# Editing a minibinder against a DUF2487 domain-containing protein

The target is a DUF2487 domain-containing protein from Oceanobacillus.

Target sequence: MKWTRVDLQKYEQAKEYIDTVIVPLAPFQIGALDATAKNADQYEILTLFARELEKELMGRIMLTPTYTYINSAERSEEAERLNQWTAHFNEQPFKQVLYISFDPSWRKIANDLEGEFIWLPTIPLKDAEPAAIKDMIRDQTMQTAELVKSFW

Starting binder sequence: GEEDLEEIFRVFLKFRRLRRSLLRKYKNVQRNDGDDDDDDEDEKELIKLFKDFMRQAYPLTEELLEVFRRAGNPELYSRYMRRHERLERRLNQ

Co-folded model of the target and the binder:
């Protein structure tokens, strides 16, 4: 289930089956040319991947909007904000809260998150043909879907 | 019939065991590098870990394809054929 009007019309009927929430995490910055472009690529890929992952796991997960943070922000402070998201999710019958990112900086503070943190390998976009990018996203989707199922 | 359902269930139990092994190995990689700042080597280890999982999952998808073919379920056969072909490409490059 995605955070859209059409999907959410079914939420009250479906919420006993939708027991896993997935929150994508992506950094943002401006001013560091190469690093800014890398963050933009990472955000685009993560967003496309998350949509494919929701389709693969349809009927059991809710996919939130991507949580976006300043790249230089202290991850411990961002974790405190995300734990407010977890508190909000706990008002619903979710059994798993999964924070998914390509950003390895969360690894050191993963224990401070009140949910599971899933770090994933990045998908390179540089000069790749569109068909190759689609295949890489589908492969990452298939792999990550199996990892998500391991929590069930 | 009934024998086909039992075989399908048995293969899904093998998938479940394989996923639990995947999760254990994944958590070991994620937790072992909190302080070393060698995220590139851990990323390579994650890629290898998922490839090893897919290598072990490939024969299980073959088992399911055969059962769905015998049972005459064209929708499930087509779904798992696409998964099987994707695994084969991934493993063969």
């Amino acid at each position: 289930m995605k955070w859209t009007r059409v999907d959410l019309q079914k939420y009250e009927q479906a919420k006993e089956y939708i027991d896993t929430v997935i929150v994508p995490l992506a950094p943002f910055q401006i001013g560091a040319l190469d690093a800014t472009a890398k963050n933009a690529d990472q955000y685009e890929i993560l967003t496309l991947f998350a949509r494919e992952l929701e389709k693969e796991l349809m009927g059991r997960i809710m996919l939130t909007p991507t949580y976006t943070y300043i790249n230089s922000a202290e991850r411990s402070e961002e974790a405190e904000r995300l734990n407010q998201w977890t508190a909000h999710f706990n008002e619903q019958p979710f059994k798993q809260v999964l924070y998914i990112s390509f950003d390895p900086s969360w690894r050191k503070i993963a224990n401070d998150l009140e949910g599971e943190f899933i770090w994933l390998p990045t998908i390179p976009l540089k000069d790749a043909e569109p068909a190759a990018i689609k295949d890489m996203i589908r492969d990452q989707t298939m792999q990550t879907a199996e990892l998500v199922k391991s929590f069930w | 019939g009934e024998e086909d359902l039992e075989e399908i269930f048995r293969v899904f139990l093998k998938f479940r065991r394989l996923r639990r092994s995947l999760l254990r190995k994944y958590k070991n990689v994620q937790r072992n590098d909190g302080d070393d700042d060698d995220d590139d080597e851990d990323e390579k280890e994650l890629i290898k870990l998922f490839k090893d999982f897919m290598r072990q999952a490939y024969p299980l998808t073959e088992e399911l394809l055969e059962v769905f073919r015998r049972a005459g379920n064209p929708e499930l056969y087509s779904r798992y054929m696409r998964r099987h072909e994707r695994l084969e490409r991934r493993l063969n490059q």

All structures and binding effects here are predicted by computation, not measured.

## 1. R19N+Y26F

With R19N+Y26F, is predicted binding tightened or loosened?

Loosened, and greatly. In the binder's first helix, N19 keeps only a hydrogen bond where arginine forms a salt bridge with target E146 and lies against K149 and S150. F26 still touches target I118 and L147 but lacks the hydroxyl that bonds to the backbone of target W119. Either loss could be responsible. The starting binder remains the parent sequence, the best design so far and the base for further edits.

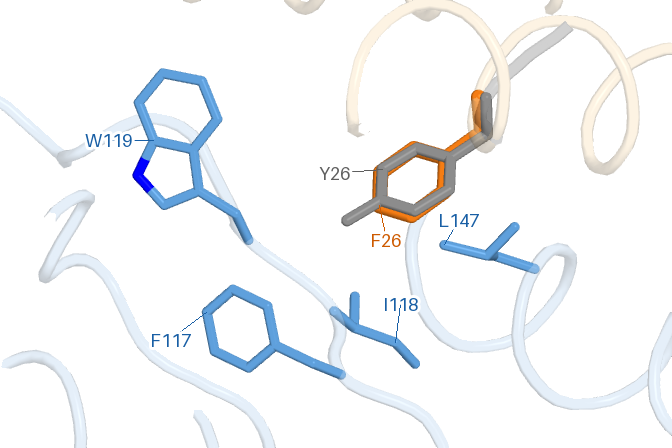
Y26F, with the old side chain gray, the new one orange, and target F117, I118, W119 and L147 blue. These views use one predicted model apiece and draw its polar contacts as dashes; the description keeps to bonds found in a majority of the models.

## 2. Q30A+R82K+R90Q

How does predicted affinity respond to Q30A+R82K+R90Q?

It rises, making this the parent sequence. A30 gives up glutamine's hydrogen bonds to the target backbone at F117 and W119, while binder R31 gains a salt bridge with target E116. In the third helix, Q90 loses arginine's salt bridge with target D139 but adds packing against Q143. Position 82 has no lasting contact either way. The new contacts may outweigh the lost ones, though no single edit can be credited.

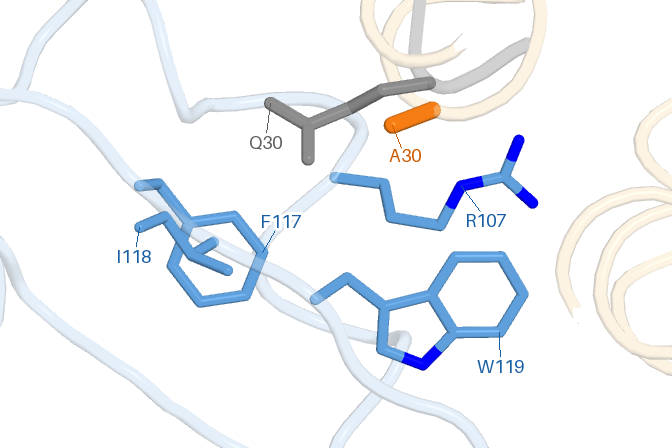
Q30A beside target R107, F117, I118 and W119.

## 3. R83K+Q90N

Does R83K+Q90N leave predicted binding unchanged?

Yes, essentially, so the parent sequence stays. K83 preserves the positive charge and the salt bridge with target E56. The shorter N90 moves its hydrogen bond from target Q143 to D139, apparently an even trade.

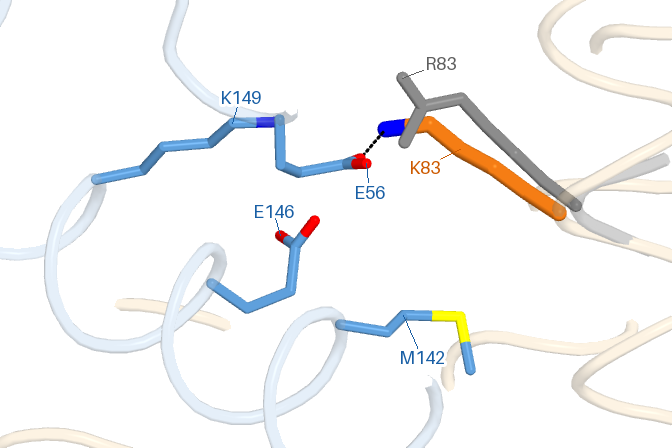
R83K with target E56, M142, E146 and K149.

## 4. D37E+Q93Y

Does D37E+Q93Y tighten or loosen modelled binding?

Seemingly neither, and the edits are dropped. In the second helix, E37 pairs with target R107 where aspartate pairs with K108, exchanging one positive partner for another. At the binder's end, Q93 only grazes target D139, and tyrosine finds no stable partner.

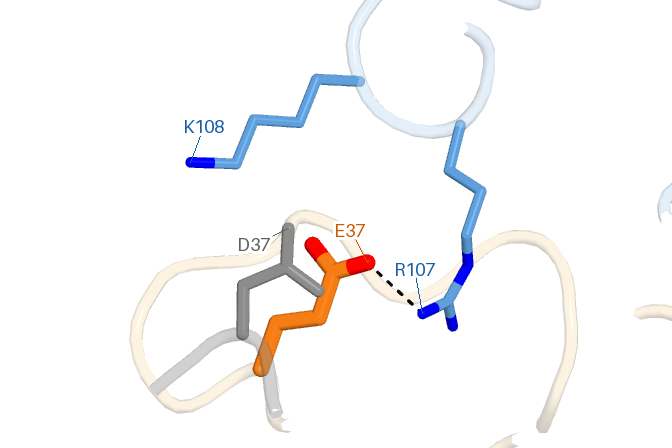
D37E near target R107 and K108.

## 5. L22Y+L23I+K27R

What happens to predicted affinity with L22Y+L23I+K27R?

It falls sharply, and the parent sequence stands. Binder position 22 leaves target E146 and L147 to hydrogen-bond with Q143. Position 23 loses target F151 and picks up E146 and L147, while position 27 trades a faint contact with target E116 for a hydrogen bond to S150. The binder shifts on the target, which may explain the loss, but the edit responsible is not isolated.

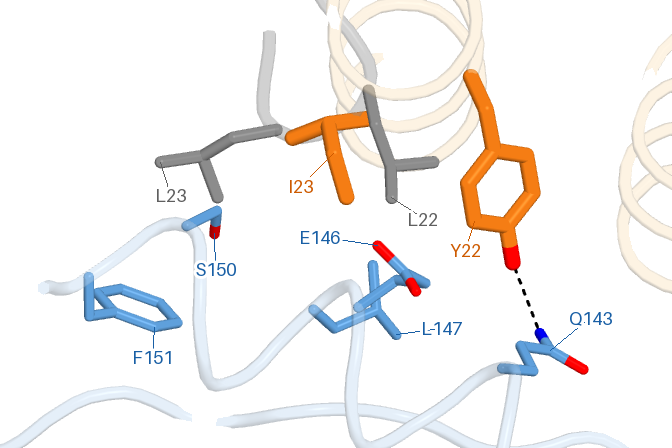
L22Y and L23I with target Q143, E146, L147, S150 and F151.

## 6. E43Y+L46R

Is computed binding the same after E43Y+L46R?

No, it drops steeply, and both edits are discarded. In the parent sequence, these second-helix residues rest against target W119 and P121, and E43 also hydrogen-bonds to target T122. The variant cannot be placed reliably, so its contacts are unknown. A charged arginine plausibly suits this nonpolar patch poorly, though the tyrosine could contribute.

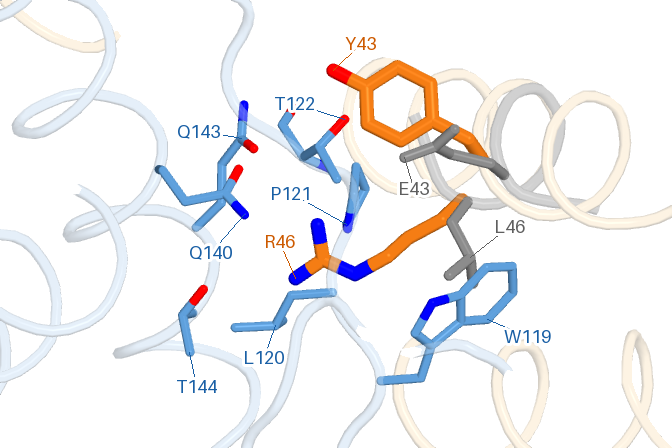
E43Y and L46R laid onto the parent's pose, near target W119, P121 and T122.

## 7. R19Y+N32F+Q90H

With R19Y+N32F+Q90H, is binding expected to tighten or loosen?

To loosen considerably, so the parent sequence is kept. Y19 still reaches target E146, K149 and S150, but a hydrogen bond replaces the salt bridge. In a binder loop, F32 leans on target R107 and K108, where asparagine only brushes R107, and H90 keeps glutamine's contacts. Binder R31 and R83 also lose their salt bridges, suggesting that the added packing cannot repay the lost charge pairing.

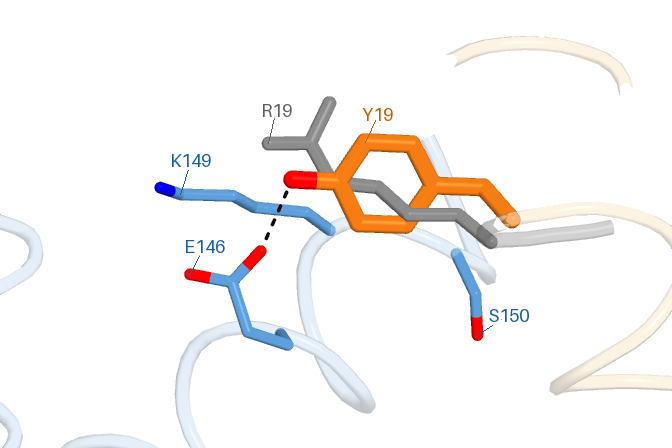
R19Y beside target E146, K149 and S150.

## 8. L23M+L46W

What change in predicted affinity follows L23M+L46W?

A large fall, and neither edit is retained. M23 keeps target F151 but exchanges S150 for L147. W46 keeps target P121 but leaves W119 for Q143, and binder E43 loses its hydrogen bonds to target T122. Tryptophan may be too bulky for leucine's place, although methionine's effect cannot be separated.

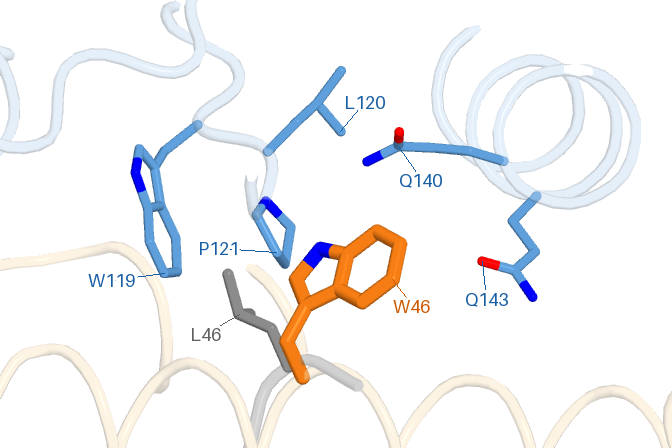
L46W with target W119, P121 and Q143.

## 9. D37S+D39P+K51R

Does D37S+D39P+K51R leave modelled binding as it is?

Yes, roughly, and the parent sequence carries on. S37 and P39 give up salt bridges with target K108 and R107 respectively, though proline still meets target P104. Position 51 makes no persistent contact before or after. These charge pairs seem dispensable, perhaps because other acidic binder residues lie nearby.

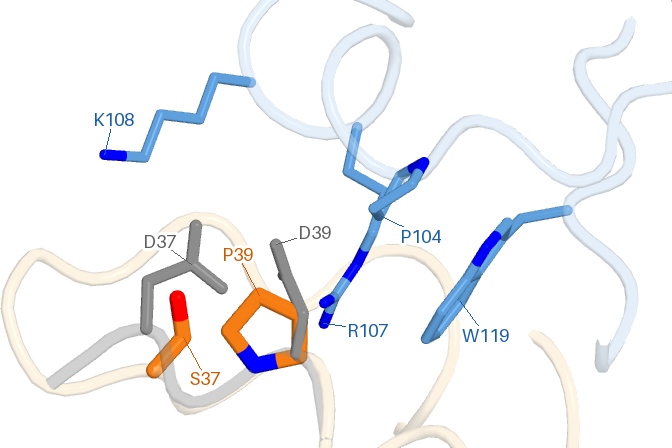
D37S and D39P near target P104, R107, K108 and W119.

## 10. Y26Q+D42H+M54E

Is predicted binding tighter or looser with Y26Q+D42H+M54E?

Far looser, so the edits are set aside. No dependable bound arrangement emerges, leaving only the old contacts as clues. The edits remove the Y26 ring from target I118 and L147, take away the D42 charge that pairs with target R107, and put an acid where M54 lies against target M142 and Q143. Any of these could be costly.

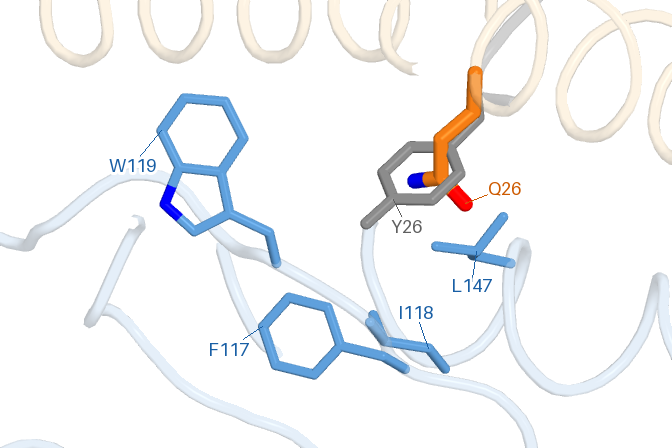
Y26Q laid onto the parent's pose, with target F117, I118, W119 and L147.

## 11. Y26R+M54R+L87F

How does Y26R+M54R+L87F affect predicted affinity?

It falls a long way, and the parent sequence holds. Again the binder's placement is uncertain. Arginines replace Y26 and M54, which cover largely nonpolar target surface, and a larger ring replaces L87 beside target M142. The cost of burying charge is a plausible cause, but an unproven one.

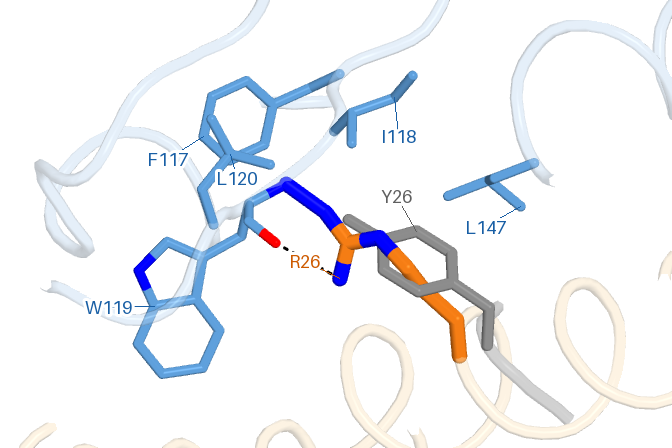
Y26R beside target F117, I118, W119, L120 and L147.

## 12. Y26L+V29F+D37L

With Y26L+V29F+D37L, does computed binding tighten or loosen?

It loosens greatly, and nothing is carried forward. L26 retains target L147 but loses I118 and the hydrogen bond to W119. F29 keeps its backbone bond to target R107, while L37 replaces a salt bridge with packing against target R107 and K108. Binder L22 and A30 also lose contacts. Since position 37 tolerates other edits, the missing tyrosine is the likeliest cause.

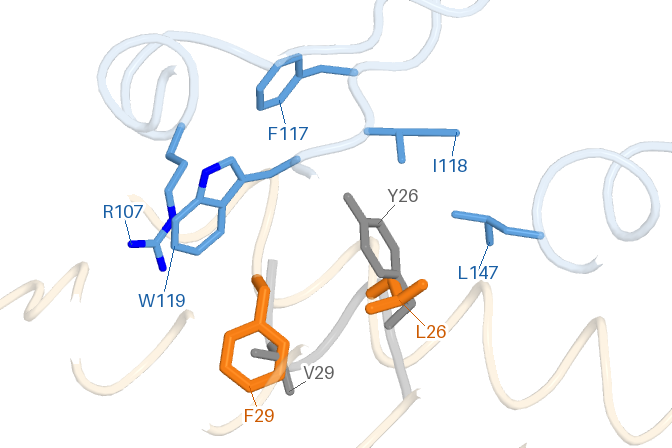
Y26L and V29F with target R107, I118, W119 and L147.

## 13. L22F+D37T

Is predicted binding unchanged by L22F+D37T?

Yes, about the same, so the parent sequence remains. F22 loses target E146 but still covers L147, which suggests that an aromatic ring can fit here. T37 gives up the salt bridge with target K108 and just skims R107. Binder R31 and F50 gain contacts that may compensate.

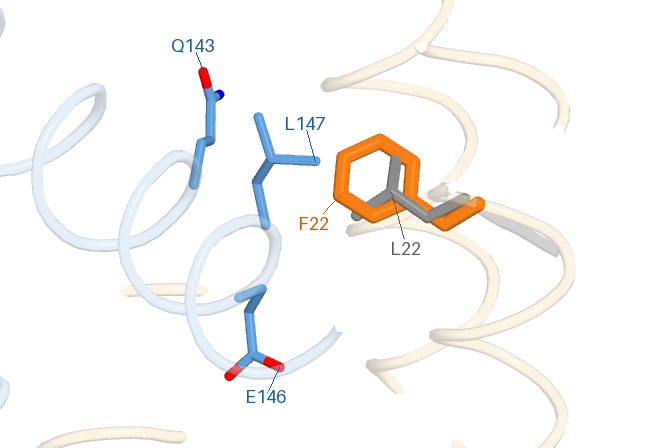
L22F near target Q143, E146 and L147.

## 14. F50Y+F53H

What does F50Y+F53H do to predicted affinity?

It raises it, and this design becomes the parent sequence. In the second helix, Y50 lies against target Q143 and L147 as phenylalanine does. H53 stays against target E146 and adds a hydrogen bond to it. Binder Y26 loses target I118 but gains a bond to the F117 backbone, and binder M54 now reaches target E146. A polar ring probably suits that acidic neighbour better, though neither edit is tested alone.

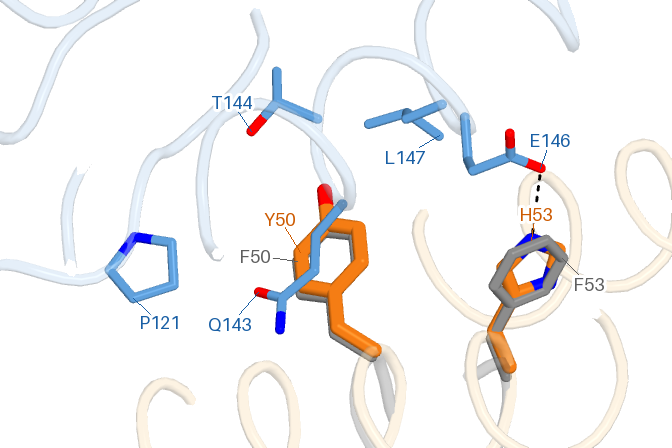
F50Y and F53H with target P121, Q143, E146 and L147.

## 15. R20K+D39N+M81K

Does R20K+D39N+M81K leave computed binding unchanged?

Yes, more or less, and the edits are not adopted. N39 turns the salt bridge with target R107 into a hydrogen bond and adds contact with W119. K20, unlike arginine, bonds to the backbone of target S150, with no evident net benefit. Position 81 stays unengaged.

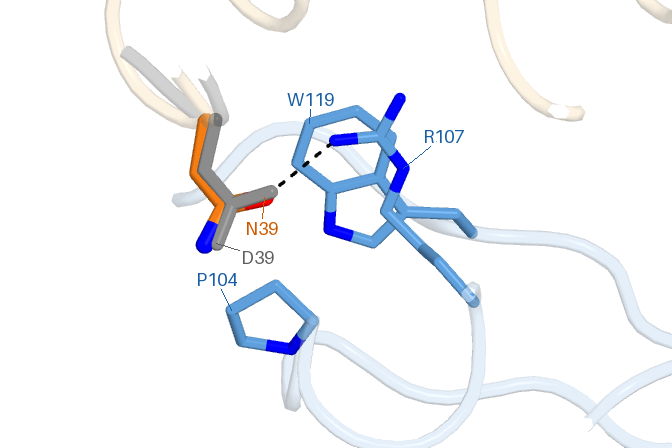
D39N beside target P104, R107 and W119.

## 16. A30M+D39S+E43K

With A30M+D39S+E43K, is modelled binding tightened or loosened?

Neither, by the look of it, so the parent sequence stays. M30 exchanges a backbone hydrogen bond for packing against target R107, F117 and W119, and S39 loses its salt bridge with target R107. K43 forfeits the hydrogen bonds to target T122 but still rests on W119 and P121. Packing may matter more than charge at position 43, or gains elsewhere may hide a loss.

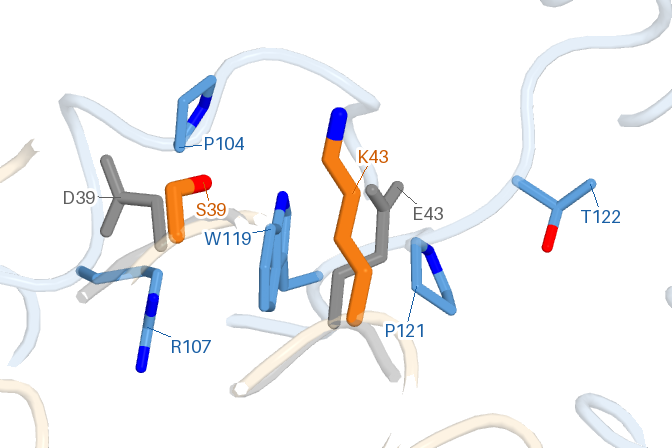
E43K and D39S with target P104, R107, W119, P121 and T122.

## What does this target want from a binder?

Design 14 has the best predicted binding, carrying Q30A+F50Y+F53H+R82K+R90Q relative to the start.

Final sequence: GEEDLEEIFRVFLKFRRLRRSLLRKYKNVARNDGDDDDDDEDEKELIKLYKDHMRQAYPLTEELLEVFRRAGNPELYSRYMKRHERLERQLNQ

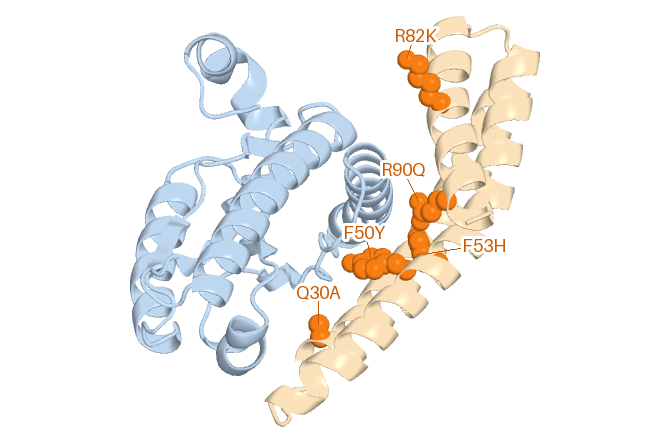
The final complex, with the target pale blue, the binder pale orange and side chains that differ from the start as orange spheres.

The predictions favor uncharged side chains over target W119, P121, M142, L147 and F151, with polar partners alongside. On the binder, that means tyrosine at 26, whose ring covers target L147 while its hydroxyl bonds to the target's strand backbone. It also means leucine at 23 and 46, methionine at 54, and leucine or phenylalanine at 22. Target E146 appears best served by a positive arginine at binder position 19 and a hydrogen-bonding histidine at 53, with an aromatic ring at 50 over target Q143 and L147.

Binder positions 37 and 39 tolerate varied side chains, and 30, 43, 83 and 90 accept some change. The predictions argue against replacing binder Y26 or R19, putting charge at 46 or 54, or adding bulk at 46. Each preference is an inference, because every design changes several residues at once.